The target was a YdhG-like domain-containing protein: MNEQLEKLLEDIGFMSPSLLEIVQGVRQTVKATAAVSLLDISETVKYGGILFSAKSAFGGVFAYKQHVSLEFSLGANFSDPHKVLEGSGKFRRHIKLTSTDDIAAKHVAEYITQALHQADK

The starting binder was an antibody Fv: VH: QVQLVQSGAEVKKPGASVKVSCKASGYTFLFYAMNWVRQAPRQGLEWMGMIYPYDDHTRYAQKFKDRVTMTRDTSTSTVYMELSSLRSEDTAVYYCARLGGLDGGHVYIDYWGQGTLVTVSS VL: DIVMTQTPLSLSVTPGQPASISCRSSESVSDDGDIDFLYWYLHKPGQPPQLLIYLASNLFSGVPDRFSGSGSGTDFTLKISRVEAEDVGVYYCMQLSHKQITFGGGTKVEIK

Residues are numbered sequentially along each chain, rather than by an antibody scheme. Binder residues are labelled VH or VL, and unlabelled residues belong to the target. Every structure and binding outcome described here came from computational prediction, not measurement.

The site was mostly helical. In CDR-H3, VH Leu99, VH Leu102 and VH Val107 gathered around the nonpolar Val36, while CDR-H2 covered Ser37, Leu38 and the helix bearing Thr113 and His117. The light chain supplied salt bridges: VL Asp31 to Lys31, VL Asp34 to Arg27 and Lys31, and VL Lys99 to Asp40.

With VH p.Met50Ile + VH p.Arg59Tyr + VH p.Asp103Tyr applied in round 1, predicted binding was greatly reduced. The first two positions had rested against Leu38 and the third against Ala104. The variant had no reliable pose, so its new contacts were unknown.

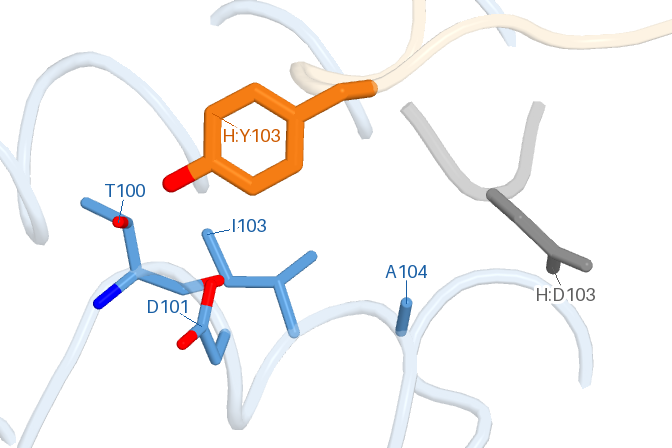
VH p.Asp103Tyr near Asp101, Ile103 and Ala104, with the old side chain gray, the new one orange and target residues blue. The close-ups each come from a single predicted structure, whose polar contacts are dashed; only those that persist from model to model count as bonds in the text.

Round 2 tried VH p.His57Gln + VH p.Arg59Met + VH p.Asp103Leu. Predicted affinity worsened sharply. VH His57 had hydrogen-bonded to the Ser37 backbone and shared Leu38 with VH Arg59. Disturbing that grip may have hurt, but the model was too uncertain to show it.

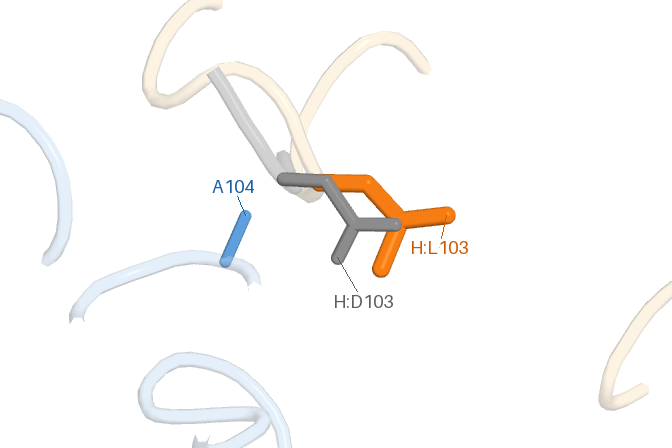
VH p.Asp103Leu beside target Ala104.

In round 3, the computed affinity of VH p.Thr58Tyr + VH p.Gly105Asn + VL p.Ile35Asp came out behind the working design, still the starting Fv. All three original residues had only grazed the target, and no dependable pose emerged, so the contacts left the loss unexplained.

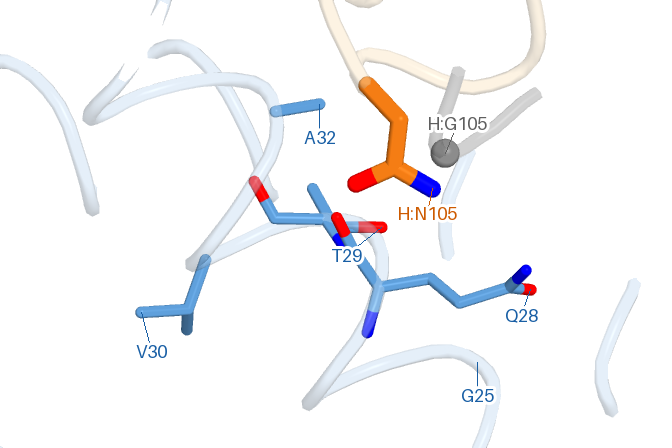
VH p.Gly105Asn near target Gln28, Thr29 and Ala32.

With VH p.Thr28Ala + VH p.Ala33Leu + VH p.Tyr54Met in round 4, modelled binding fell steeply. VH Tyr54 had lain across Thr113, Gln114 and His117, while the two CDR-H1 residues were marginal contacts. Losing the ring or crowding Val36 with leucine could have mattered, though the variant could not be placed reliably.

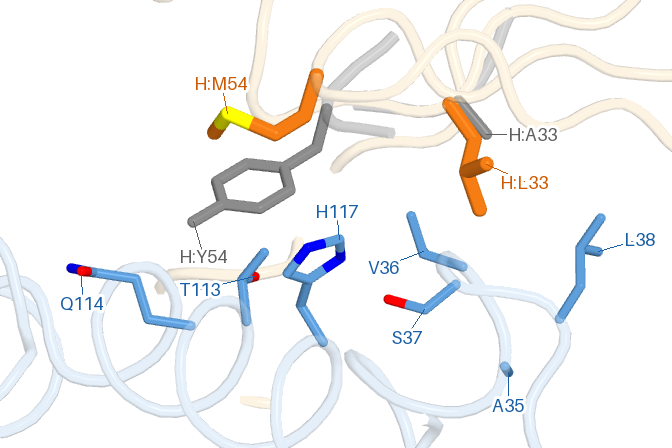
VH p.Tyr54Met + VH p.Ala33Leu with target Val36, Thr113, Gln114 and His117.

Round 5 introduced VH p.Phe31Tyr + VH p.Leu99Val + VH p.Val107Tyr. Expected affinity was much worse. VH Phe31 had contacted Glu110 and Thr113, and the other two had flanked Val36. Shrinking one flank while enlarging the other perhaps spoiled the fit, but no clear pose confirmed this.

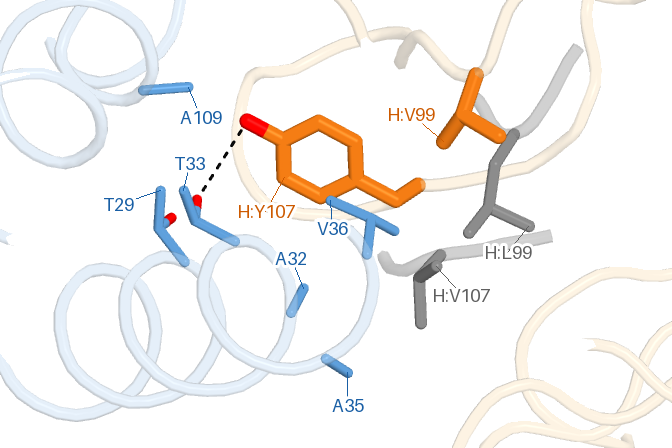
VH p.Val107Tyr + VH p.Leu99Val around target Ala32, Ala35 and Val36.

Set against the working design, round 6's VH p.Tyr54Arg + VH p.Asp55Asn + VH p.Leu99Glu came out far behind in predicted affinity. VH Asp55 had hydrogen-bonded to His117, and the other mutations put charges where uncharged side chains had packed. Burying glutamate beside Val36 would probably be costly, although the new geometry was unresolved.

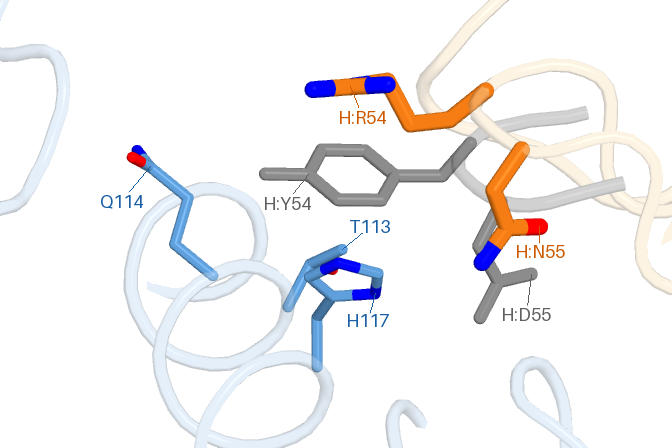
VH p.Tyr54Arg + VH p.Asp55Asn with target Thr113, Gln114 and His117.

With VH p.Tyr52Gln + VL p.Asp31Gln + VL p.Lys99Tyr applied in round 7, predicted binding was roughly maintained. VH Gln52 lost the tyrosine's packing and its hydrogen bond to Thr113, and the two VL positions gave up their salt bridges. However, VL Tyr99 settled against Ala35, Leu38 and Leu39, hydrogen-bonding to Asp40 and the backbones of Leu39 and Asp40. Gains plausibly offset losses, and the working design stayed unchanged.

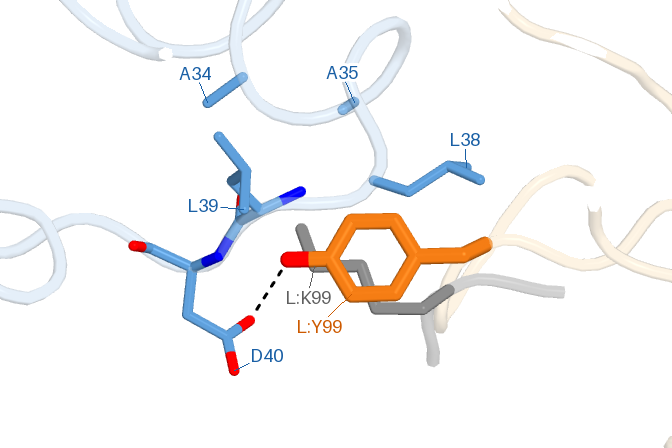
VL p.Lys99Tyr with target Ala35, Leu38, Leu39 and Asp40.

Round 8 tested VL p.Gly33Asp alone. Predicted affinity improved. This CDR-L1 glycine had made no lasting contact, whereas aspartate formed salt bridges with Arg27 and Lys31. These basic residues sit one helical turn apart, so one carboxylate could reach both. That apparently outweighed a lost hydrogen bond between VH Asp55 and His117, and the mutation entered the working design.

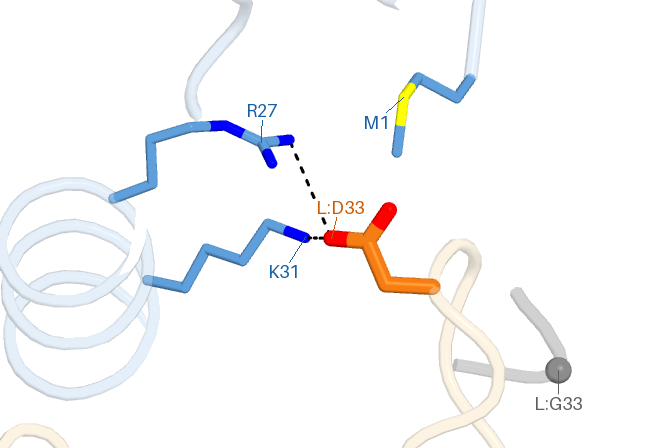
VL p.Gly33Asp with target Met1, Arg27 and Lys31.

In round 9, the modelled affinity of VH p.Phe31Arg + VH p.Ala33Gly + VL p.Asp33Ala came out far behind the updated working design. Alanine could not keep the new salt bridges, and the ring in CDR-H1 was gone too. Without a trustworthy pose, those costs remained inferences.

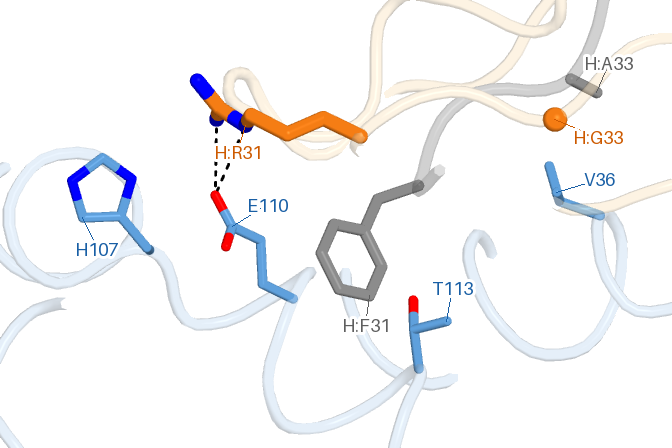
VH p.Phe31Arg + VH p.Ala33Gly near target Val36, Glu110 and Thr113.

With VH p.Arg59Val + VH p.Asp103Ile + VL p.Lys99Ile in round 10, computed binding dropped heavily. Branched hydrocarbons replaced charged residues that had contacted Leu38, Ala104 and Asp40, and no convincing pose resulted. As in rounds 1 and 2, VH Arg59 and VH Asp103 changed together, so their roles could not be separated.

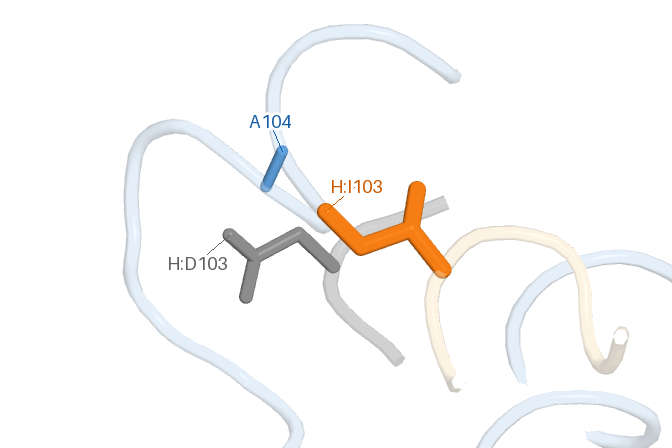
VH p.Asp103Ile beside target Ala104.

Round 11 combined VH p.Tyr54Asn + VH p.Gly105Tyr + VL p.Asp33Ala. Predicted affinity worsened greatly. The variant lacked both the ring against the Thr113 helix and the carboxylate between Arg27 and Lys31. Its placement was uncertain, and those losses could have masked any effect of VH Tyr105.

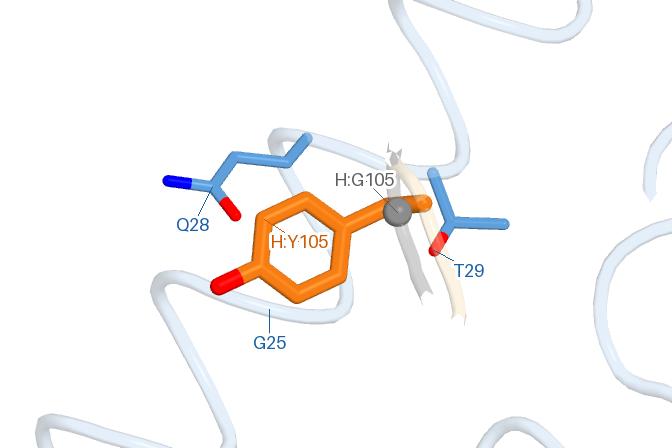
VH p.Gly105Tyr near target Gly25, Gln28 and Thr29.

The expected affinity of round 12's VH p.Tyr54Gln + VH p.His57Tyr + VH p.Asp103Trp trailed the working design by a wide margin. The old residues had touched the Thr113 helix, Leu38 and Ala104, respectively, and new contacts could not be assigned. Every replacement of VH Tyr54 had accompanied a large loss, though none was tested alone.

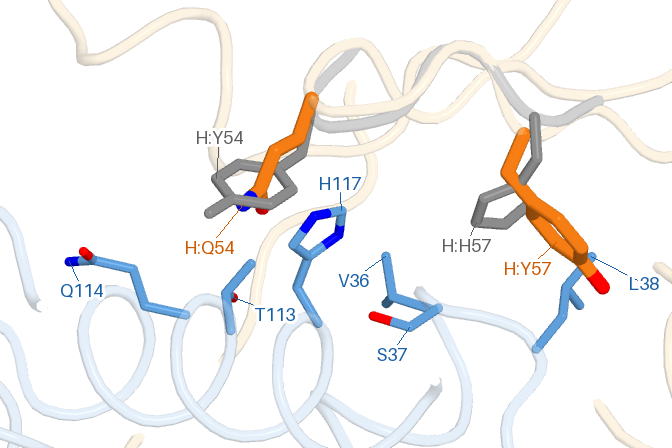
VH p.His57Tyr + VH p.Tyr54Gln with target Leu38, Thr113, Gln114 and His117.

With VH p.Gly104Pro + VH p.Gly105Tyr + VL p.Phe37Tyr applied in round 13, predicted binding was greatly enhanced. Three positions with little or no contact now engaged the target: VH Pro104 leaned on Gln28, VH Tyr105 hydrogen-bonded to it, and VL Tyr37 met Ala35. Replacing two glycines may also have stiffened CDR-H3.

The pose shifted, bringing framework residue VH Trp47 onto Leu38 and VH Met50 onto Ser37, and restoring the bond from VH Asp55 to His117. VH Tyr52 lost its Ser37 contact and its hydrogen bond to Thr113, and VH Thr28 lost one to Glu110. All three mutations were carried forward, their individual contributions unknown.

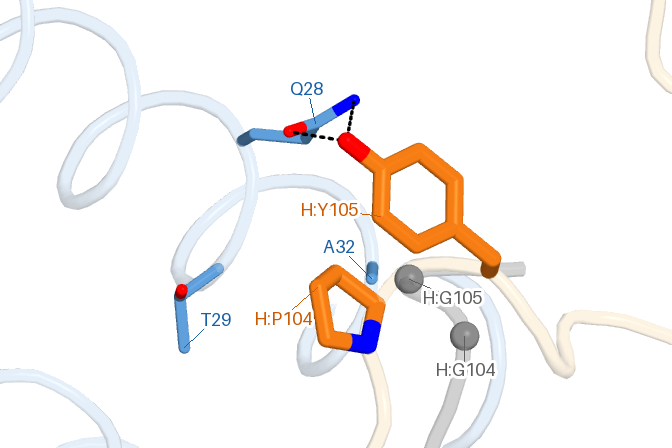
VH p.Gly105Tyr + VH p.Gly104Pro with target Gln28, Thr29 and Ala32.

Round 14 tried VH p.His57Tyr + VH p.Pro104Ala + VH p.Tyr105Gly. Modelled affinity was far worse. VH Tyr57 exchanged histidine's hydrogen bond to the Ser37 backbone for one to Asp120. Meanwhile, CDR-H3 largely released Gln28, and VL Tyr37 left Ala35. Although VH Tyr52 gained contact with Val36, the loosened hold on that helix offered a plausible explanation.

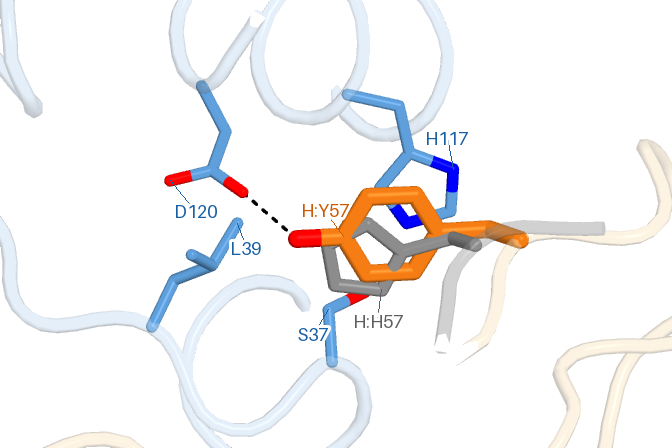
VH p.His57Tyr with target Ser37, Leu39, His117 and Asp120.

In round 15, the predicted affinity of VH p.His57Tyr + VH p.Leu99Phe + VL p.Lys99Gly came out ahead of the working design, and all three were kept. VH Tyr57 again lay against His117 and bonded to Asp120, VH Phe99 kept the Val36 contact with a larger nonpolar surface, and VL Gly99 gave up packing against Asp40. Elsewhere, VH Tyr54 gained a hydrogen bond to Ser79 and VH Pro104 reached Thr29 and Ala32, while VH Arg59 lost a salt bridge to Asp120. Because VH Tyr57 was tolerated here, the CDR-H3 mutations became the likelier cause of round 14's loss.

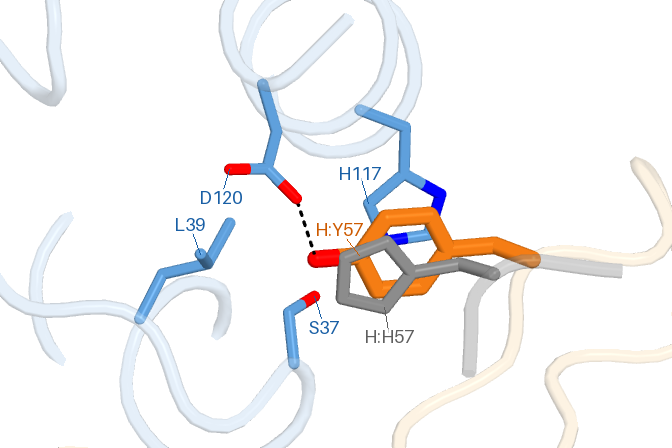
VH p.His57Tyr among target Ser37, Leu39, His117 and Asp120.

The round 15 design was the best overall, with predicted binding far better than at the start: VH: QVQLVQSGAEVKKPGASVKVSCKASGYTFLFYAMNWVRQAPRQGLEWMGMIYPYDDYTRYAQKFKDRVTMTRDTSTSTVYMELSSLRSEDTAVYYCARFGGLDPYHVYIDYWGQGTLVTVSS VL: DIVMTQTPLSLSVTPGQPASISCRSSESVSDDDDIDYLYWYLHKPGQPPQLLIYLASNLFSGVPDRFSGSGSGTDFTLKISRVEAEDVGVYYCMQLSHGQITFGGGTKVEIK

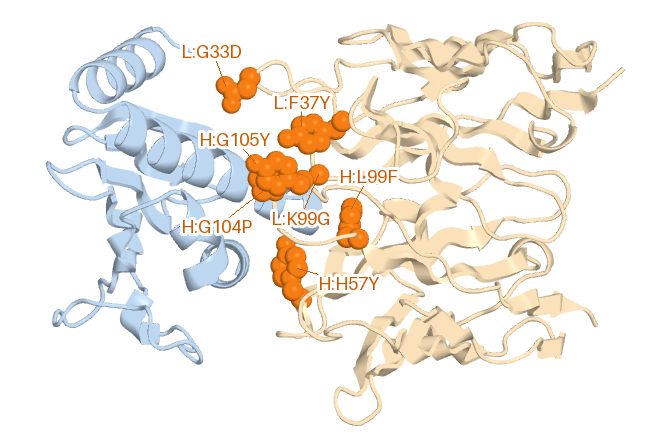
The final complex, with the target pale blue, the binder pale orange and side chains that differ from the start as orange spheres.

Taken together, the predictions favored a nonpolar center. VH Phe99, VH Leu102 and VH Val107 surrounded Val36, VH Trp47, VH Met50 and VL Ile101 covered Leu38, and VL Tyr37 and VL Leu96 met Ala35. Along the helix from Glu110 to Asp120, they favored aromatic rings at VH 31, 52, 54 and 57, with VH Asp55 bonding to His117. Near Gln28 they favored VH Pro104 and VH Tyr105 as a pair, although the tyrosine's hydrogen bond was not among the final contacts. The only gain isolated to one mutation was an acid at VL 33 facing Arg27 and Lys31, which held both salt bridges in the final model despite the nearby negative charge of Glu43.

The predictions argued against removing that acid, returning the CDR-H3 tip to small flexible residues, placing charge against Val36, or replacing VH Tyr54, VH Arg59 or VH Asp103. Each of these cautions came from combined mutations, so none established the cost of a single change.